Client: The target is a lipoprotein from Micrococcaceae: MKTRSSAPSTHRPGIHLIAGLSALGLAAGLLTGCSNKDPDEGLCEEATKALESVGLDNGNDIPNLEKAEKVSQLGEGFVDAAEKYDDSEYAEPIEVVGKMAVTSAKLDQDRENQELQAELYNLSQQAAQPELGEKAKKFAENCPAFDED
The starting minibinder is: NEAFFYAAFLNSLLKFFQENRKGDKETKEGILRLLKQAKEDFIKMFKAVNSDDDDDDVASASLLLFSMLYAINVFIKILEEEIEED

Structure prediction before any mutation:
Amino acid sequence: MKTRSSAPSTHRPGIHLIAGLSALGLAAGLLTGCSNKDPDEGLCEEATKALESVGLDNGNDIPNLEKAEKVSQLGEGFVDAAEKYDDSEYAEPIEVVGKMAVTSAKLDQDRENQELQAELYNLSQQAAQPELGEKAKKFAENCPAFDED
Amino acid sequence: NEAFFYAAFLNSLLKFFQENRKGDKETKEGILRLLKQAKEDFIKMFKAVNSDDDDDDVASASLLLFSMLYAINVFIKILEEEIEED
Repeated sequence: MKTRSSAPSTHRPGIHLIAGLSALGLAAGLLTGCSNKDPDEGLCEEATKALESVGLDNGNDIPNLEKAEKVSQLGEGFVDAAEKYDDSEYAEPIEVVGKMAVTSAKLDQDRENQELQAELYNLSQQAAQPELGEKAKKFAENCPAFDED
Repeated sequence: NEAFFYAAFLNSLLKFFQENRKGDKETKEGILRLLKQAKEDFIKMFKAVNSDDDDDDVASASLLLFSMLYAINVFIKILEEEIEED
């Protein structure tokens, strides 16, 4: 039975309005490696894999990504990591970062799309919250691939 | 710190742009100048690590700050295209 959570209907409207719930690269919610891990450690591991998938080994190199496809791929990896380890206290900032990356990349390829413009503005409002920024900083301090020194 | 202050400032500029989508060309050009200036200040504050190329438009920053910079670049392109069509 391969029922995706296909009821994008009205019962629990979530932040999943970003259309591209592309099931393609993320076919399974039964990912490996999550048995007995601290969710913060699991999140760090998966976010690091997302960096590696676009050819980076350090978060400080993210600004060097120039192609929308790579930015989107990284963002999808961050969203997936955050969804997999949603009990991590750092999942929220990683999810926001990932959604901003995906939404920005989509908007760069469809610039007149006012829904994407509004969503990106909404995400940027979240990213400007001091509490979220503090969580993102602590995540980076505790995840070697994202330590900014 | 200062980085999140600039993020809040950039977000305020984006809000002003969204509220003035039907504004005249002069208003849009003013917003564009402010966005470009804020982008330059943002990059200087978070200069990329040691790029020898000197063509870095992207500052090395925390995850959230990088995402904000990428988003602002897309909005700058959008605003430039709207001004050009007017």
Where do they meet?

Consultant: The binder's third helix lies along a largely helical target surface, with greasy residues such as V97, M100, L107 and L120, and charged D108 and R111 at one end. Its first helix meets target Y121 through A128. All structures and binding changes here come from computed predictions, with nothing measured.

Client: Tell me whether I78R in the binder affects binding.

Consultant: It seems to: predicted binding weakens. I78 rests against target L107, R111 and Q117, while the mutant has no reliable pose. Arginine probably suits neither the greasy leucine nor the positive R111.

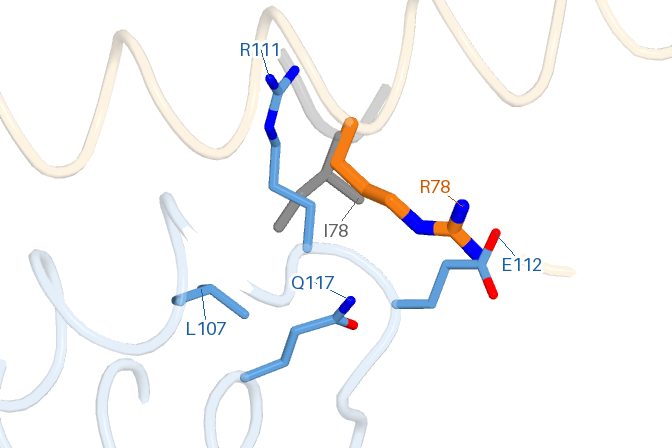
I78R near target L107, R111, E112 and Q117, with the old side chain gray, the new one orange and target residues blue. In every panel, a dashed line is a polar contact in that particular model; some don't hold up in repeat predictions, and the text doesn't count them.

Client: What happens to binding with L14F+R21K?

Consultant: It likely goes down. Binder L14 leans on target Y121, and R21 hydrogen-bonds to target Q117. The mutant cannot be placed with confidence, so either the bulkier ring or the shorter lysine could be responsible.

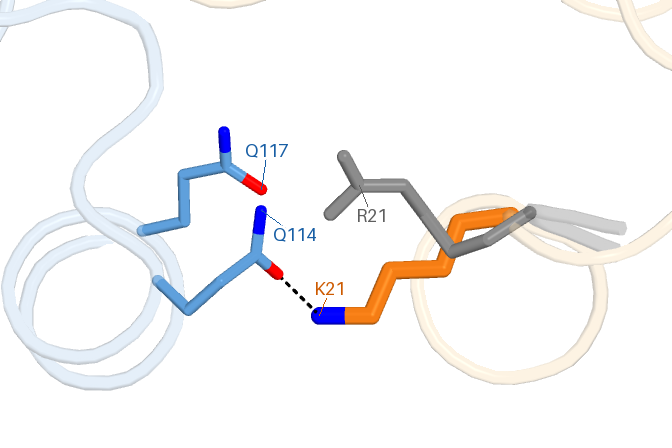
R21K near target Q114 and Q117.

Client: Does L64V hold onto the target as well as before?

Consultant: Yes, about as well, by prediction. Leucine reaches from the third helix to target V97, A127, L132 and A136, while valine keeps only A127. A smaller greasy residue seems tolerable, but the starting design remains the running best.

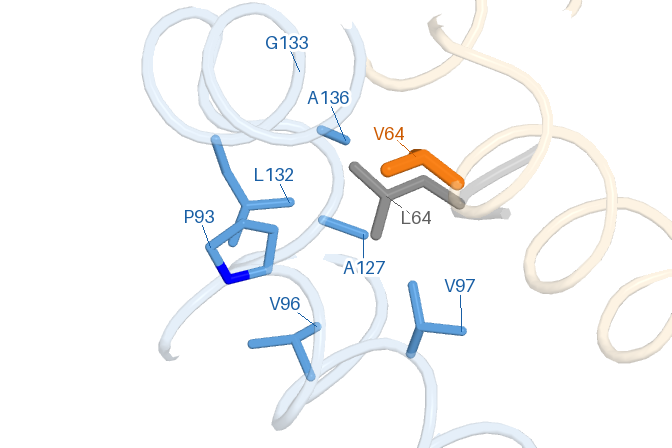
L64V amid target V97, A127, L132 and A136.

Client: Does F4M, in the first helix, affect binding?

Consultant: It doesn't appear to in the prediction. F4 has no consistent partner here, whereas methionine touches target G133. Binder N11 also gains target A128, and Q18 gains Y121, yet these bring no clear benefit. F4 stays.

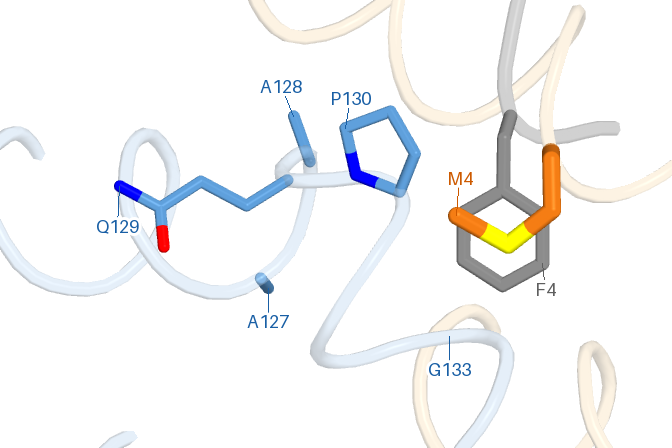
F4M near target A128, P130 and G133.

Client: What happens with Q18M+F46Y?

Consultant: Binding likely goes up, making this the running best. Binder Q18 only grazes target Q117 and A118, while methionine settles against Y121, plausibly a good match of flexible, greasy chain and aromatic ring. In the second helix, F46 has no regular partner and tyrosine just brushes target N60. Either swap could be helping.

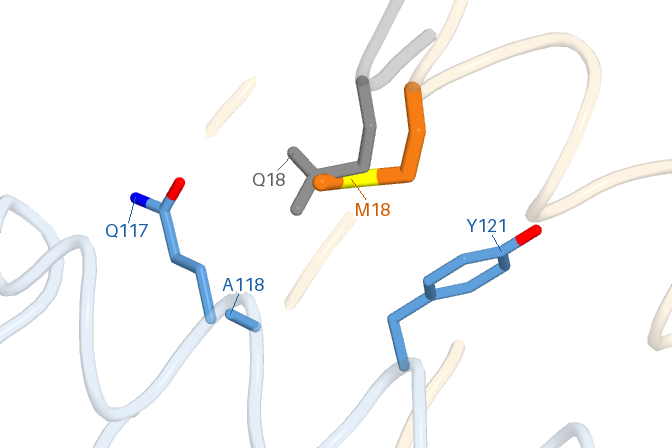
Q18M near target Q117, A118 and Y121.

Client: Does adding A7T keep the hold as good as before?

Consultant: Yes, and the predicted hold is even better, so it joins the running best. Both residues sit against target A128 from the first helix. Threonine may fill the space more snugly, but the unchanged partner leaves the gain unexplained.

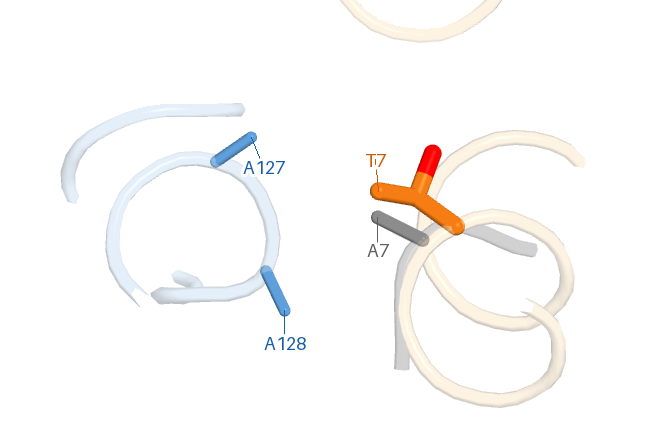
A7T beside target A127 and A128.

Client: Tell me whether D55E+F66A affects binding.

Consultant: It doesn't appear to, computationally, and neither swap is kept. Binder loop position 55 makes no lasting contact either way. In the third helix, F66 touches target P63, and alanine touches both I62 and P63, while binder Y70 gains target A101. The ring at 66 looks dispensable.

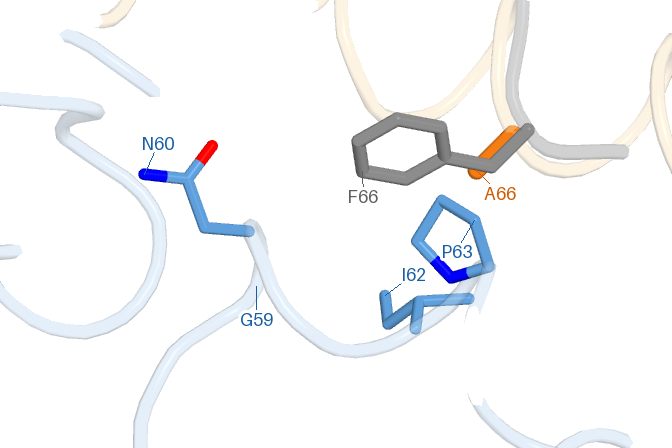
F66A near target N60, I62 and P63.

Client: What happens with M68D+A71I?

Consultant: Binding likely goes down. Binder M68 lies against target S124, whereas aspartate hardly reaches M100. Isoleucine at 71 keeps target L120 and adds M100, but binder L64 loses V97, L132 and A136. A charge in this greasy stretch may be costly, or the extra bulk may wedge the helix away.

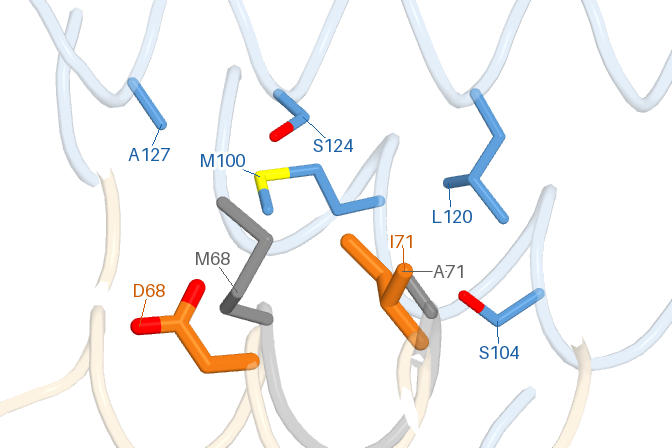
M68D+A71I near target M100, L120, S124 and A127.

Client: Does Y70F hold on as well as the running best?

Consultant: Yes, and it is predicted to do better, so it takes over. Tyrosine hydrogen-bonds to the backbone of target I62 and L65 and contacts I62 and V71. Phenylalanine gives up those bonds, keeps I62 and V71, and adds A101. Binder A61 also gains target G59 and a backbone bond to F146. I infer that this greasy pocket prefers a ring without the hydroxyl.

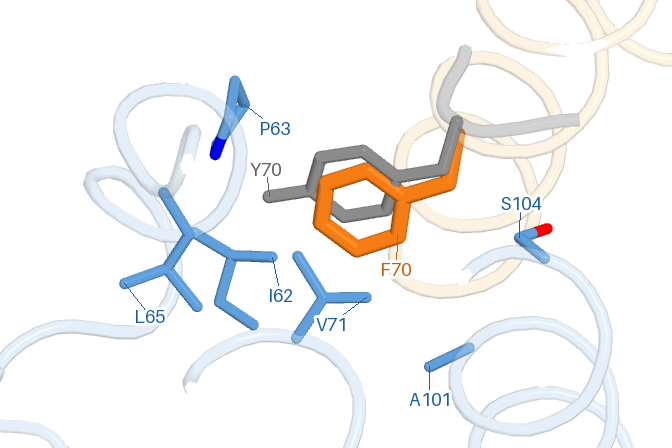
Y70F amid target I62, L65, V71 and A101.

Client: Does F5A+N11H+A59P affect binding?

Consultant: It seems to: predicted binding improves, and all three are carried forward. Histidine at 11 keeps asparagine's hydrogen bond to target S124 and its contacts with Q125 and A128, trading a bond to the Q125 backbone for contact with Y121. Binder position 5 has no stable partner either way. Loop position 59 skims target N60, and as proline also E148, while binder A61 loses its recent gains. Histidine's broader face is a plausible cause, but the credit can't be separated.

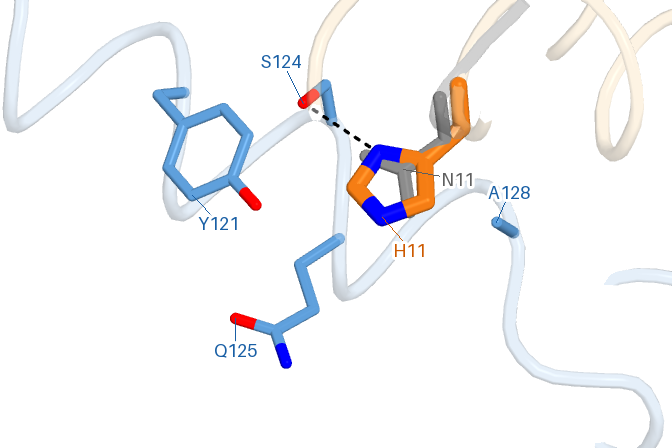
N11H near target Y121, S124, Q125 and A128.

Client: What happens with S62A?

Consultant: Binding likely drops sharply. Neither residue holds a steady target contact, so direct contacts don't explain it. Elsewhere, binder L14 loses target Y121, while T7 gains A127 and H11 bonds to the Q125 backbone. Serine sits just before the third helix and might stabilize its start by capping it.

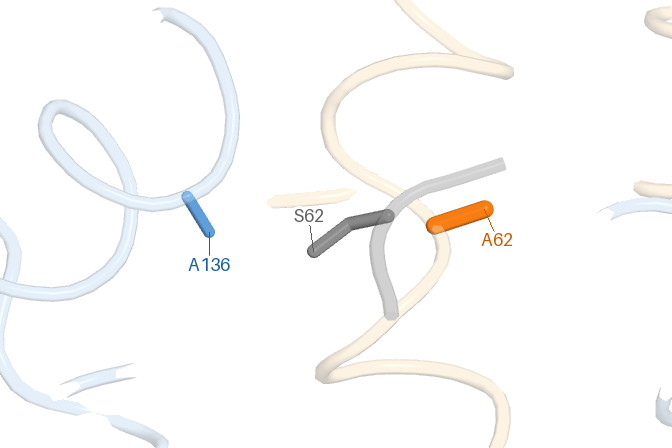
S62A with target A136.

Client: Does L10F hold on as well as before?

Consultant: No, it is predicted to hold far less well. L10, in the first helix, has no firm partner. Phenylalanine reaches target M100 and S124, but the binder shifts: its L63 loses target F139, and L64 loses V97 and A127. The ring probably pushes the third helix out of its seat.

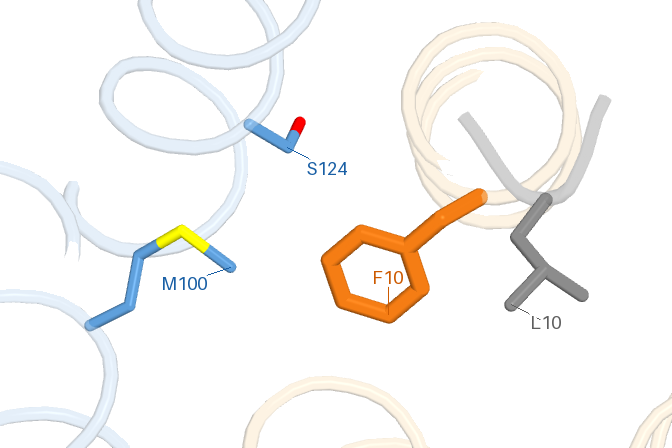
L10F near target M100 and S124.

Client: Tell me whether S62A+S67P affects binding.

Consultant: It seems to: predicted binding weakens greatly. Position 62 again has no partner. Binder S67 touches target V97 and M100, and proline trades M100 for A101. The pose moves, parting binder L14, L63 and L64 from target Y121, F139 and V97, respectively. Proline can distort a helix, but S62A already does badly alone.

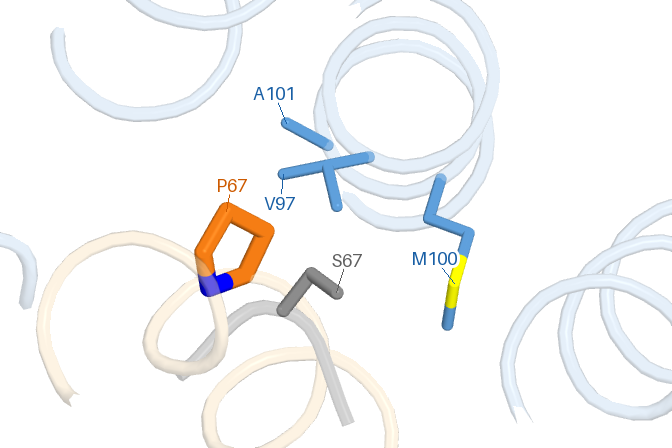
S67P near target V97, M100 and A101.

Client: What happens with D57N?

Consultant: Binding likely stays put, and the swap is left out. This binder loop aspartate only brushes target D149, and asparagine has no consistent contact. The like charges probably meet too loosely to matter.

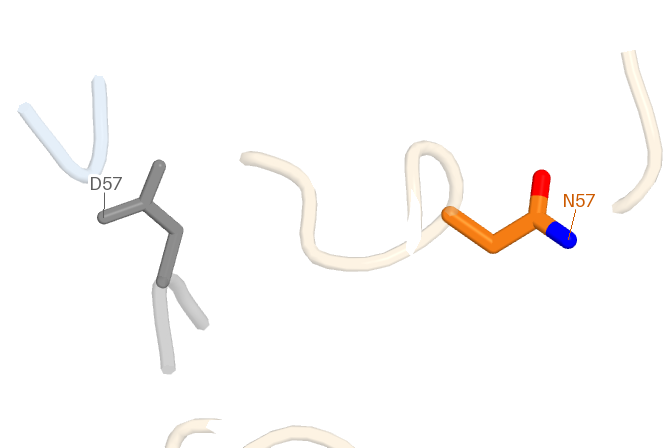
D57N, with the old binder laid onto the new pose and no target residue close enough to draw.

Client: Does V58L+S67P+L69H hold on as well as before?

Consultant: No, the modelled hold is much weaker. Binder loop position 58 goes from grazing target E148 to resting on L65. Proline keeps serine's partners, target V97 and M100, and histidine skims target E66 where leucine had no partner. Binder L14, L64 and F66 lose target Y121, A136 and N60, respectively. I suspect the proline, which lacks the backbone hydrogen a helix needs, though it never appears alone.

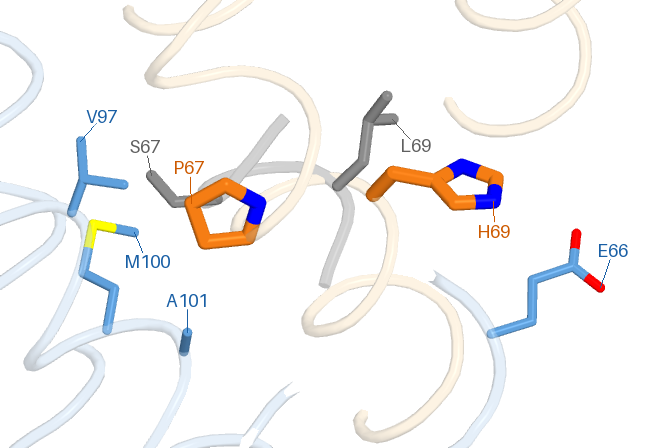
S67P and L69H near target E66, V97, M100 and A101.

Client: Does P59K+F75L+E81R affect binding?

Consultant: It seems to: predicted binding weakens greatly, and no dependable pose emerges. In the running best, binder P59 skims target N60 and E148, F75 covers Q117 and L120, and E81 forms a salt bridge with R111. Arginine would turn that attraction into repulsion, although the smaller leucine or the loop lysine could also contribute.

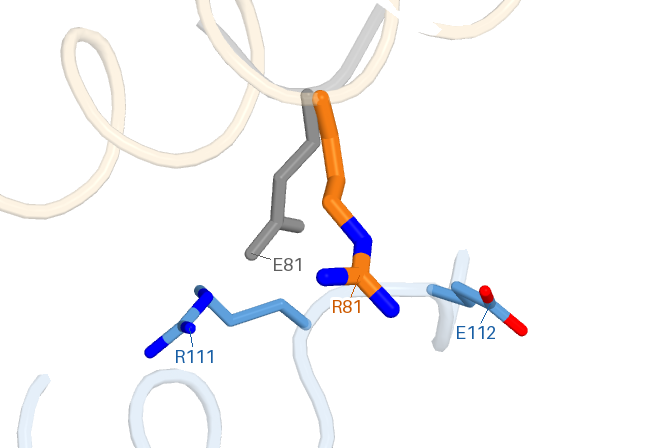
E81R near target R111 and E112, with the mutant laid onto the earlier design's pose.

Client: Which design is best overall?

Consultant: The one carrying F5A+A7T+N11H+Q18M+F46Y+A59P+Y70F. It is predicted to bind far better than the start, with a confident interface in which binder Y46 hydrogen-bonds to the backbone of target N60. Its sequence is: NEAFAYTAFLHSLLKFFMENRKGDKETKEGILRLLKQAKEDFIKMYKAVNSDDDDDDVPSASLLLFSMLFAINVFIKILEEEIEED

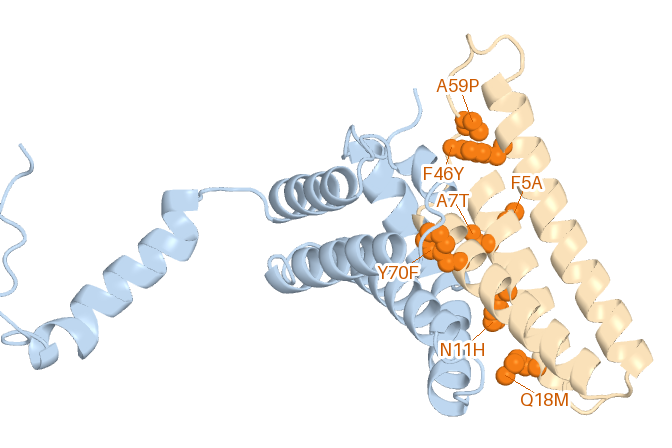
The final complex, with the target pale blue, the binder pale orange and side chains that differ from the start as orange spheres.

Client: So what does this target want from a binder?

Consultant: The predictions favor an unbroken third helix with a greasy face: L63 and L64 around target V97, phenylalanine at 70 against I62, V71 and A101, and V74, F75 and I78 along L107 and L120. Positions 64 and 66 tolerate smaller residues. At the charged end, binder K77 and E81 pair with target D108 and R111.

On the first helix, the favored design has threonine at 7 against target A128, histidine at 11 bonding to S124, L14 and M18 on Y121, and R21 just beyond reaching Q117. The predictions also favor keeping binder S62. They disfavor a ring at 10 and arginine at 78 and, less certainly because other swaps came along, proline at 67, aspartate at 68 with bulk at 71, and a positive charge at 81.